# Side-chain replacements in a nanobody against a DUF211 protein

The target was a DUF211 domain-containing protein from the TACK group of archaea, and the sequence used may be just one domain of it.

Target sequence: MSETRESVLITRLVLDVLKPHQPDIVEFSKRLAGVKGVRRVDSSVLEMDAETETVKLIIDGNDLDVEVIGETIKALGGAIHSVDATVVEKIERKR

The site spanned two helical stretches, one carrying E27, R31 and G34, the other running from E67 to L76. Beside them lay the strand residue P20 and the loop residues Q22, P23, V35, K36 and G77.

Starting nanobody: QVQLQESGGGLVQPGGSLRLSCAASGTTFSYKTMGWYRQAPGKERELVASIITDDIGRYAESVEGRFTISRDNVKNTLYLQMNSLKPEDTAMYYCRDFSSGSWGQGTQVTVSS

In silico complex, binder last:
């Protein structure tokens, strides 16, 4: 007997983030990729100032936890300026 | 399954020190971002300190210079050394593993004369 289970999951987040120069974008991205559910982090510096950088983050994954991602960015010294885009998927699974 | 257990809280006089510990099972701390939060009565939970690498920590302004975050990757334990404690540091303290988003159960710190 099959049981169908419906889930509504966030699979992509696009974020505009202000971060200090340290950690650098490579280290920042590696730490963010370590969050459960994150599969891919595509990061680009959009603007660089004397003390900070504005970074575009494209985060792909399965069942992304926005609260955990946001708190991780904060723990790395960043601040989310805006959530620019998201992808949400309805997934049905048979047992 | 990540499990986190805080310890080391207690009652201490202003100016005193405490060291909090957070032992983990079901994960390893190496190369992970970890942090300490606190929640005072009637207030929201706030990030107090985070460790980004073994050598780099970040701190809330209210505790900078007084608190030190560290970890022992062999013992799989996160620490928070709290010096020069003030009554406003009174709170329930929680450790958090940002990889899983998991919380510990908390340890109470009370700073009172």
């Amino acid at each position: 007997m099959s049981e169908t289970r419906e889930s509504v999951l966030i699979t992509r987040l696009v974020l505009d983030v202000l971060k200090p120069h340290q950690p650098d974008i490579v280290e920042f991205s590696k730490r963010l990729a370590g969050v459960k559910g994150v599969r891919r982090v595509d990061s680009s510096v959009l603007e660089m100032d004397a003390e900070t950088e504005t970074v575009k983050l494209i985060i792909d994954g399965n069942d992304l936890d926005v609260e955990v991602i946001g708190e991780t960015i904060k723990a790395l010294g960043g601040a989310i300026h805006s959530v620019d885009a998201t992808v949400v998927e309805k997934i049905e699974r048979k047992r | 399954q990540v499990q986190l257990q805080e310890s080391g809280g207690g009652l201490v006089q202003p100016g005193g020190s405490l060291r909090l510990s957070c032992a983990a099972s079901g994960t390893t701390f190496s190369y992970k971002t970890m942090g300490w939060y606190r929640q005072a009565p009637g207030k929201e939970r706030e990030l107090v300190a985070s460790i980004i690498t073994d050598d780099i920590g970040r701190y809330a302004e209210s505790v900078e210079g007084r608190f030190t975050i560290s970890r022992d990757n062999v013992k799989n334990t996160l620490y928070l050394q709290m010096n020069s404690l003030k009554p406003e540091d009174t709170a329930m303290y929680y450790c958090r593993d940002f990889s899983s988003g998991s919380w510990g159960q908390g340890t109470q710190v009370t700073v009172s004369s």

Residues are numbered sequentially along each chain, not by an antibody scheme. All structures and outcomes here were computed, and none was checked by experiment. Each round began from the running best and was compared with it.

## Round 1: S50T

The nanobody's S50, in CDR2, lay against target A75 and hydrogen-bonded to its backbone. With threonine there, the design ranked worse, and the model could not place it reliably. Threonine keeps the hydroxyl but adds a methyl branch, which may have been too much so close to the helix.

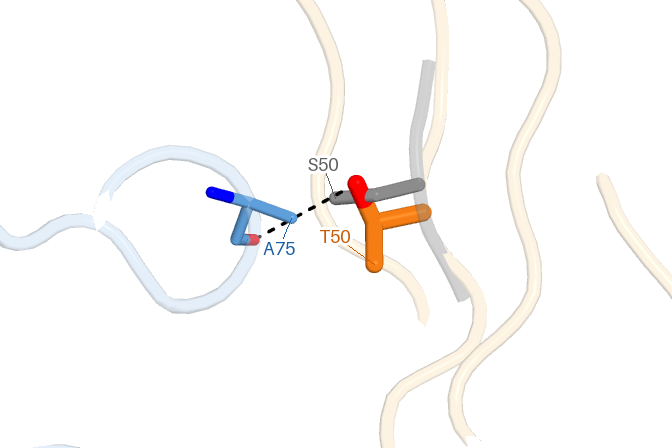
S50T beside target A75, with the old side chain in gray, the new one in orange and target residues in blue. The close-ups each come from a single predicted structure, whose polar contacts are dashed; some don't hold up in repeat predictions, and the text doesn't count them.

## Round 2: S99G

In CDR3, S99 hydrogen-bonded to the backbone of target G34, while its own backbone paired with that of target K36. Glycine left predicted affinity about level, and serine was kept. The K36 bond survived, although the G34 bond went, as did the packing of nanobody Y37 on target E71. The serine hydroxyl appeared dispensable.

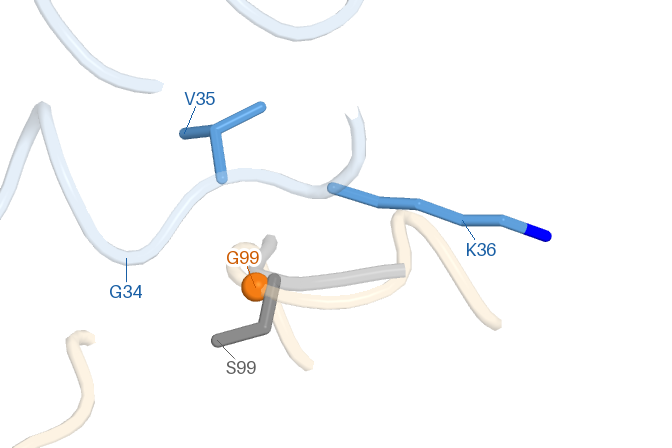
S99G with target G34, V35 and K36.

## Round 3: G101R

G101, also in CDR3, only grazed target V68. The arginine variant was predicted to bind more weakly and had no dependable bound structure. Arginine might have reached nearby acidic groups, but its bulk, or the loss of glycine's backbone freedom, perhaps mattered more.

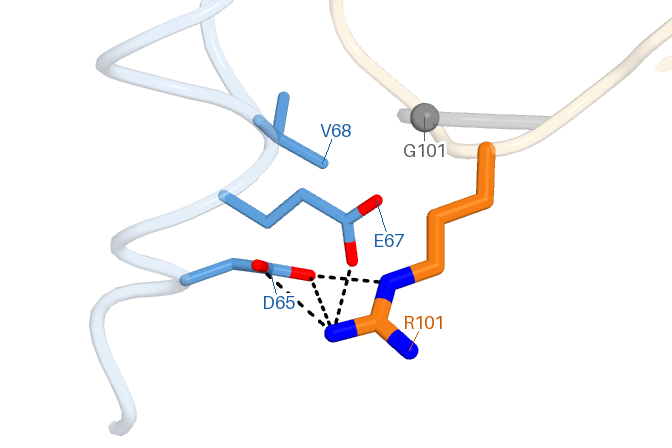
G101R near target D65, E67 and V68.

## Round 4: F98W

The ring of CDR3 residue F98 rested on target E71, T72 and A75. Tryptophan made binding far less likely, by the model, and no clear binding mode emerged. This patch of helix probably fitted a phenyl ring too closely to accept the larger indole.

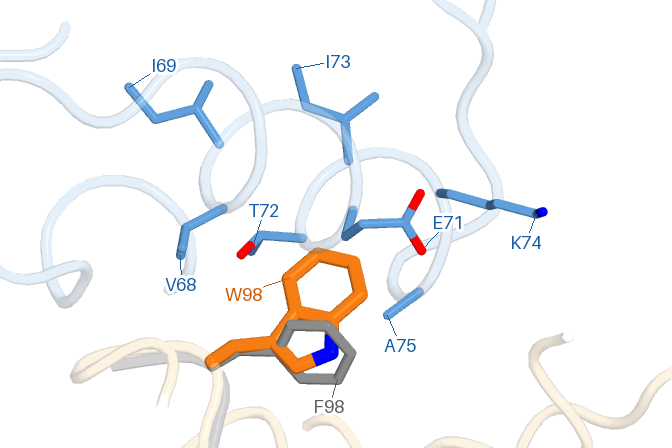
F98W overlaid on the earlier design's pose, near target E71, T72 and A75.

## Round 5: I52V

I52, in CDR2, packed against target P23 and L76 and made a backbone hydrogen bond to target R31. Predicted affinity fell with valine, and the complex became uncertain. Valine is similarly branched but one carbon shorter, so it may have left this nonpolar patch underfilled.

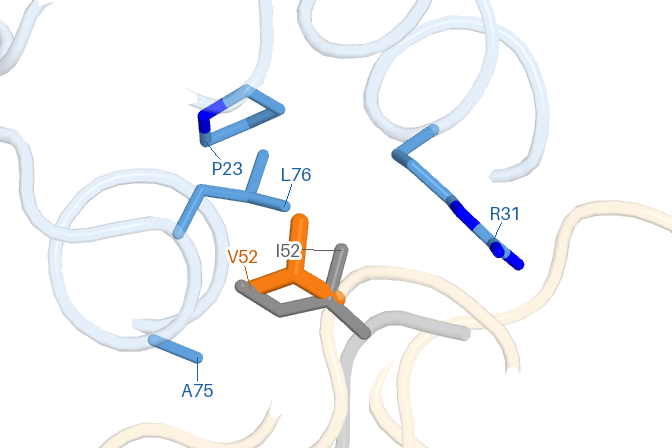
I52V among target P23, R31, A75 and L76.

## Round 6: S50Y, I52W and R58H

Three CDR2 residues changed together: S50, which touched target A75; I52, which sat on target P23 and L76; and R58, which leaned on target G77. The variant ranked far worse, with no trustworthy placement. Two large aromatics plausibly crowded the interface, though the loss could not be assigned to any one replacement.

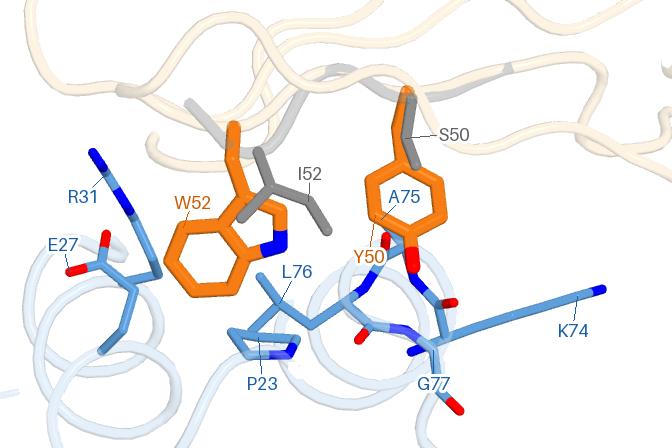
I52W and S50Y superimposed on the earlier design's pose, near target P23, A75 and L76.

## Round 7: S99Y

This round put tyrosine in place of the nanobody's S99, next to target G34 and K36. The replacement was predicted to destabilize the complex severely, and its contacts could not be resolved. Since glycine had been tolerated, the likely trouble was the ring's bulk where the two backbones met.

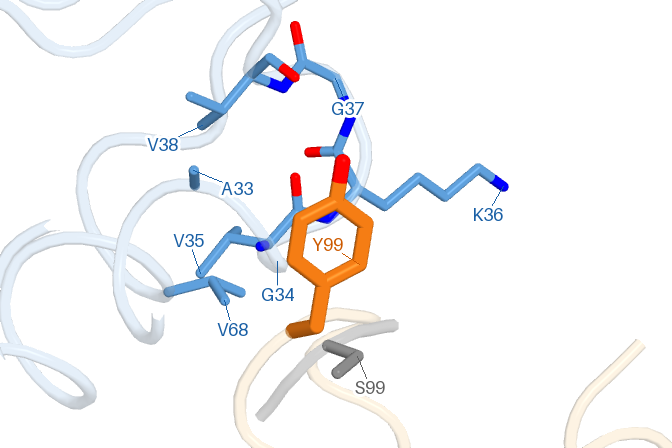
S99Y laid over the earlier design's pose, with target G34, V35 and K36.

## Round 8: Y31D, I52D and R58N

The nanobody's Y31, in CDR1, made a backbone hydrogen bond to the target's R31. It was replaced along with I52, on target P23 and L76, and R58, on target G77. Predicted affinity dropped steeply, leaving no convincing complex. Aspartate at 52 was a reasonable suspect, because burying a charge against nonpolar groups is costly, but the three effects were not separated.

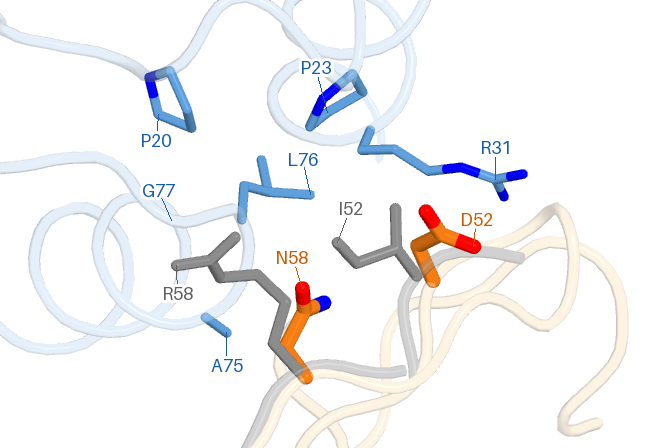
R58N and I52D overlaid on the earlier design's pose, near target P23, L76 and G77.

## Round 9: Y31E, S50I and T53Q

Here the nanobody's Y31, bonded to target R31, and S50, against target A75, changed together with CDR2 residue T53, which just brushed target E27 and R31. The design was predicted to bind much more weakly, and its position on the target was unclear. Given round 1, the branched isoleucine at 50 may have been responsible, though this combination could not establish that.

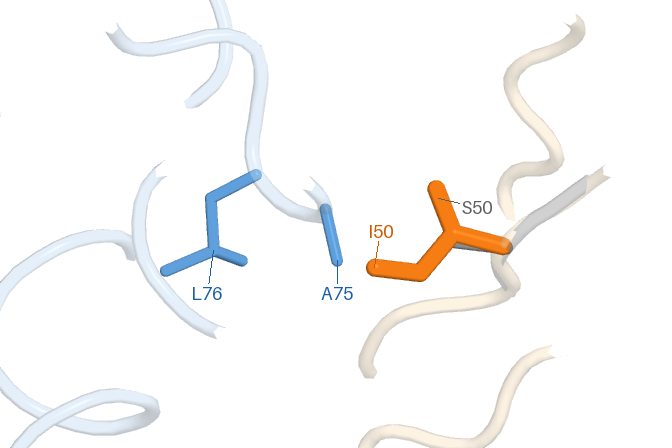
S50I superimposed on the earlier design's pose, beside target A75 and L76.

## Round 10: F98K

Lysine replaced the nanobody's F98, which covered target E71, T72 and A75. The design ranked far worse and could not be docked with any certainty. Any attraction to E71 apparently failed to make up for the missing ring. Together with F98W, this suggested a need for a nonpolar surface of a particular size.

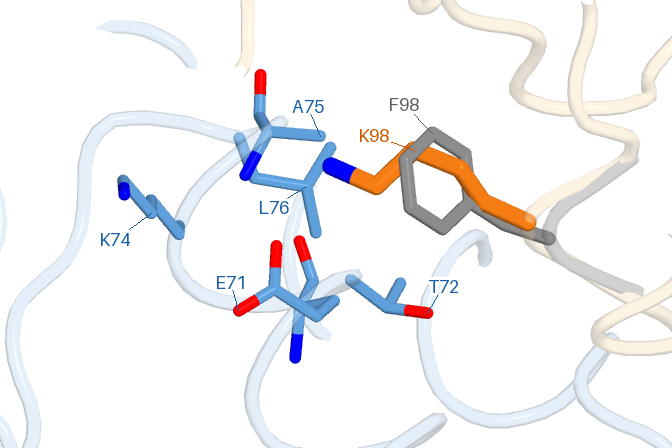
F98K laid over the earlier design's pose, near target E71, T72 and A75.

## Round 11: I56L

I56, in CDR2, had no consistent contact with the target. With leucine, predicted affinity rose, and this design became the running best. L56 packed on target P23, and nanobody T53 now lay against target E27. Leucine branches farther from the backbone than isoleucine, which probably helped it reach the proline ring.

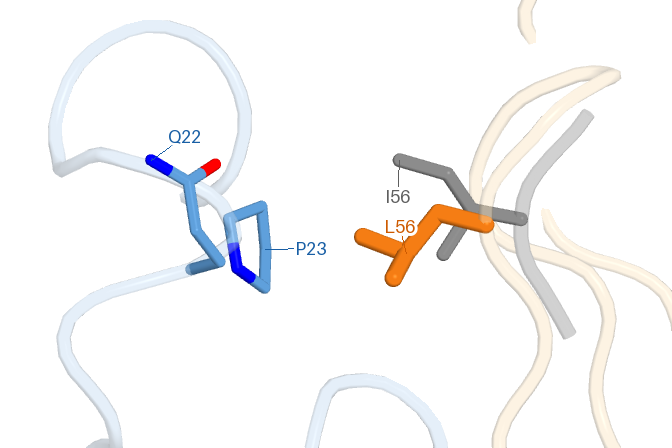
I56L beside target Q22 and P23.

## Round 12: S50Y

Tyrosine was now tried alone in place of the nanobody's S50, the hydrogen-bond partner of target A75. Binding became far less likely, by the model, and no reliable complex formed. This isolated one replacement from round 6 and supported the idea that position 50 had very little spare room.

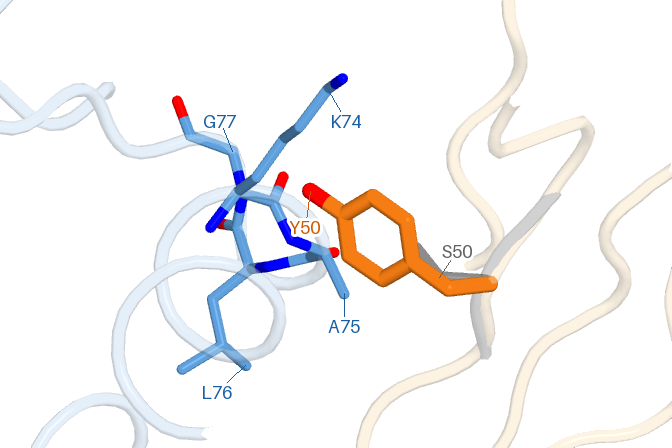
S50Y overlaid on the earlier design's pose, near target K74, A75 and L76.

## Round 13: K32R, S50M and I52L

CDR1 residue K32 made only glancing contact with target R31. It changed alongside S50, on target A75, and I52, on target P23 and L76. Together the replacements were predicted to destabilize the complex greatly, and the interface was left undefined. Methionine may have overfilled position 50, but a reshaped side chain at 52 or the arginine could also have contributed.

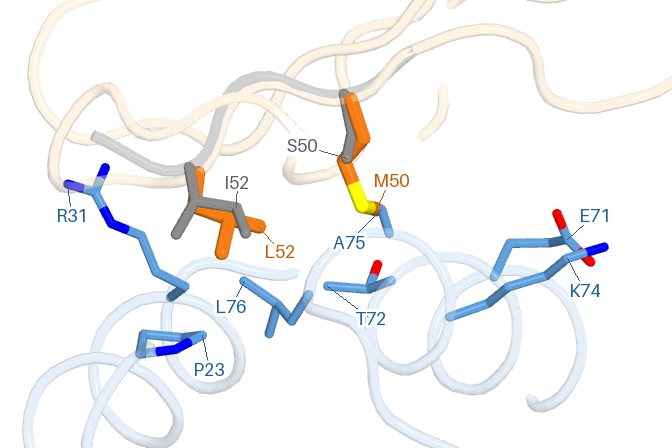
I52L and S50M superimposed on the earlier design's pose, near target P23, A75 and L76.

## Round 14: Y31E

Glutamate was next introduced alone at the nanobody's Y31, whose contact was a backbone hydrogen bond to target R31. The design was predicted to bind much more tightly and became the running best, now carrying I56L and Y31E.

E31 kept the backbone bond and added a salt bridge to target R31, while nanobody T53 lost its packing on target E27. Pairing opposite charges was the likely source of the gain. The same glutamate had been present in round 9, where its companion replacements probably masked the benefit.

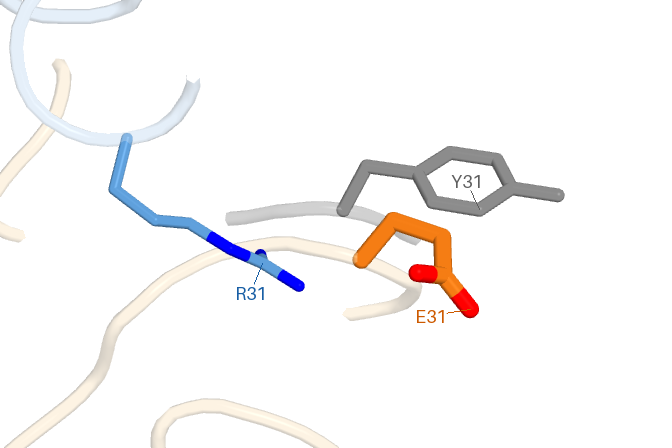
Y31E with the target's R31.

## Round 15: R58K

In the running best, CDR2 residue R58 lay against target P20 and G77. Lysine ranked about the same and was not adopted in this round. K58 gave up P20, packed on target L76 and G77, and hydrogen-bonded to the backbone of target Q22. One set of contacts seemed to have been traded for another of similar value.

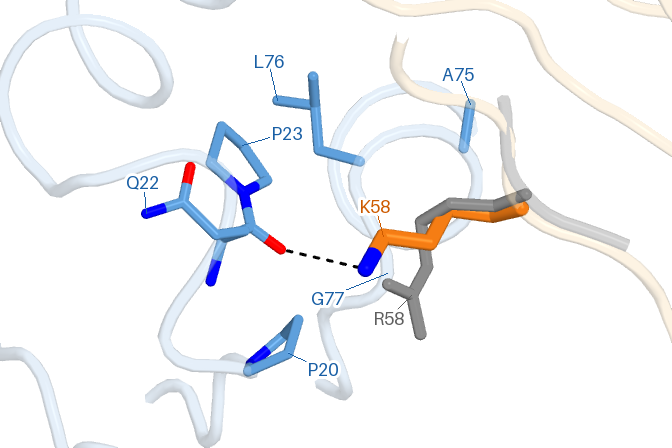
R58K among target P20, Q22, L76 and G77.

## Round 16: F29I, T33V and R58K

In CDR1, F29 had no persistent target contact, and T33 lightly touched target R31, A75 and L76. Both changed along with R58, which rested on target P20 and G77. The combination ranked better, and all three replacements entered the running best.

V33 packed on target R31, K58 repeated its contacts from round 15, and I29 still made no lasting contact. The nanobody's R71 also no longer sat close to the like-charged target R31. Better packing and less repulsion may both have helped. R58K alone had been neutral, which pointed to the CDR1 pair or a joint effect, without singling out either F29I or T33V.

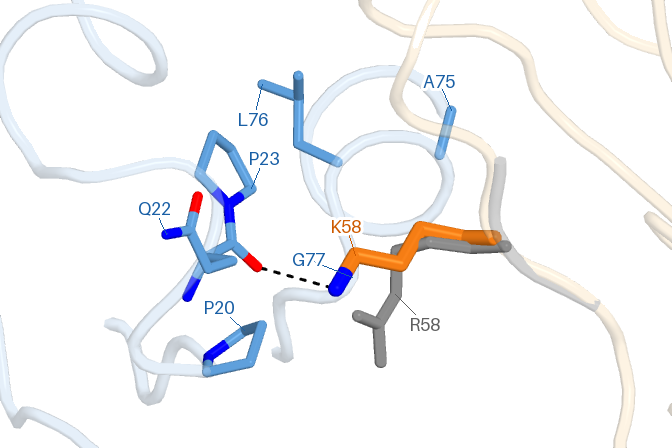
R58K in this combination, with target P20, Q22, L76 and G77.

## Round 17: S99D

By now the nanobody's S99 contacted the target only through its backbone bond with K36. Aspartate left predicted affinity essentially unchanged, so serine stayed. D99 kept that bond and packed on target G34, but formed no salt bridge with K36. As with glycine, a compact residue seemed sufficient to preserve the backbone pairing.

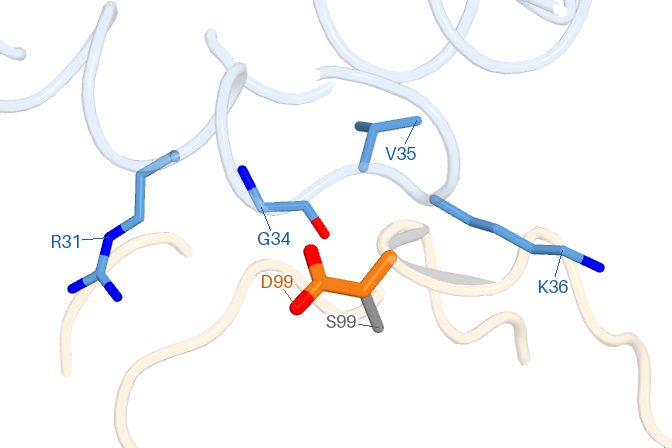
S99D near target R31, G34, V35 and K36.

## Round 18: I52E

Glutamate replaced the nanobody's I52, which packed on target P23 and L76 and made a backbone bond to target R31. The variant ranked far worse, with no credible bound arrangement. Despite the nearby arginine, this side chain faced a nonpolar patch, where a carboxylate would probably lose its water with little in return.

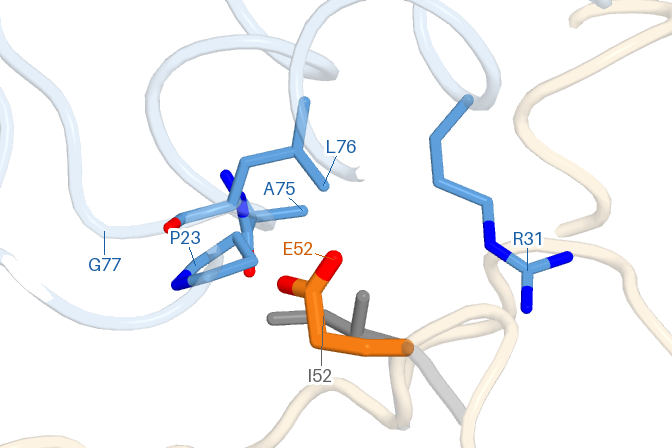
I52E laid over the earlier design's pose, near target P23, R31 and L76.

## The final design

The best design overall came from round 16 and carried F29I, Y31E, T33V, I56L and R58K. It ranked far better than the start, and its interface was predicted with confidence.

Final nanobody: QVQLQESGGGLVQPGGSLRLSCAASGTTISEKVMGWYRQAPGKERELVASIITDDLGKYAESVEGRFTISRDNVKNTLYLQMNSLKPEDTAMYYCRDFSSGSWGQGTQVTVSS

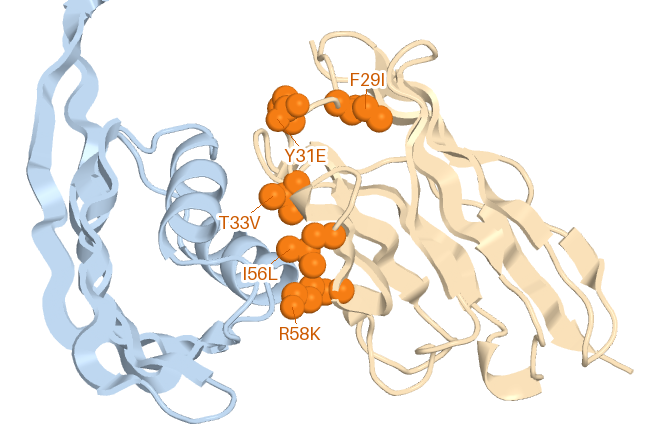
The whole final complex, with the target in pale blue, the nanobody in pale orange and side chains that differ from the start as orange spheres.

## What this target wants from a binder

The predictions favored a closely fitted core in the nanobody: small S50 against target A75, nonpolar I52 on target P23 and L76, and the F98 ring over target E71, T72 and A75. Every variant that altered one of these ranked worse. Nanobody Y37 on target E71, L47 on target K74 and A75, and the salt bridge from R96 to target E67 supported this core, though none was varied.

Around it, the model preferred leucine at nanobody position 56 to reach target P23, and glutamate at 31 facing target R31. The salt bridge seen in round 14 was not evident in the final complex, where E31 showed only its backbone bond, so that explanation remained tentative. Valine at 33 packed on target R31 but was never tested alone. Position 58 accepted arginine or lysine, and position 99 accepted glycine, serine or aspartate while pairing with the backbone of target K36.

The predictions argued against extra bulk at nanobody positions 50, 98 and 99, a shorter side chain at 52, charge at 52 or 98, and arginine at 101. They favored leaving the core intact and adding complementary packing and charge at its edges.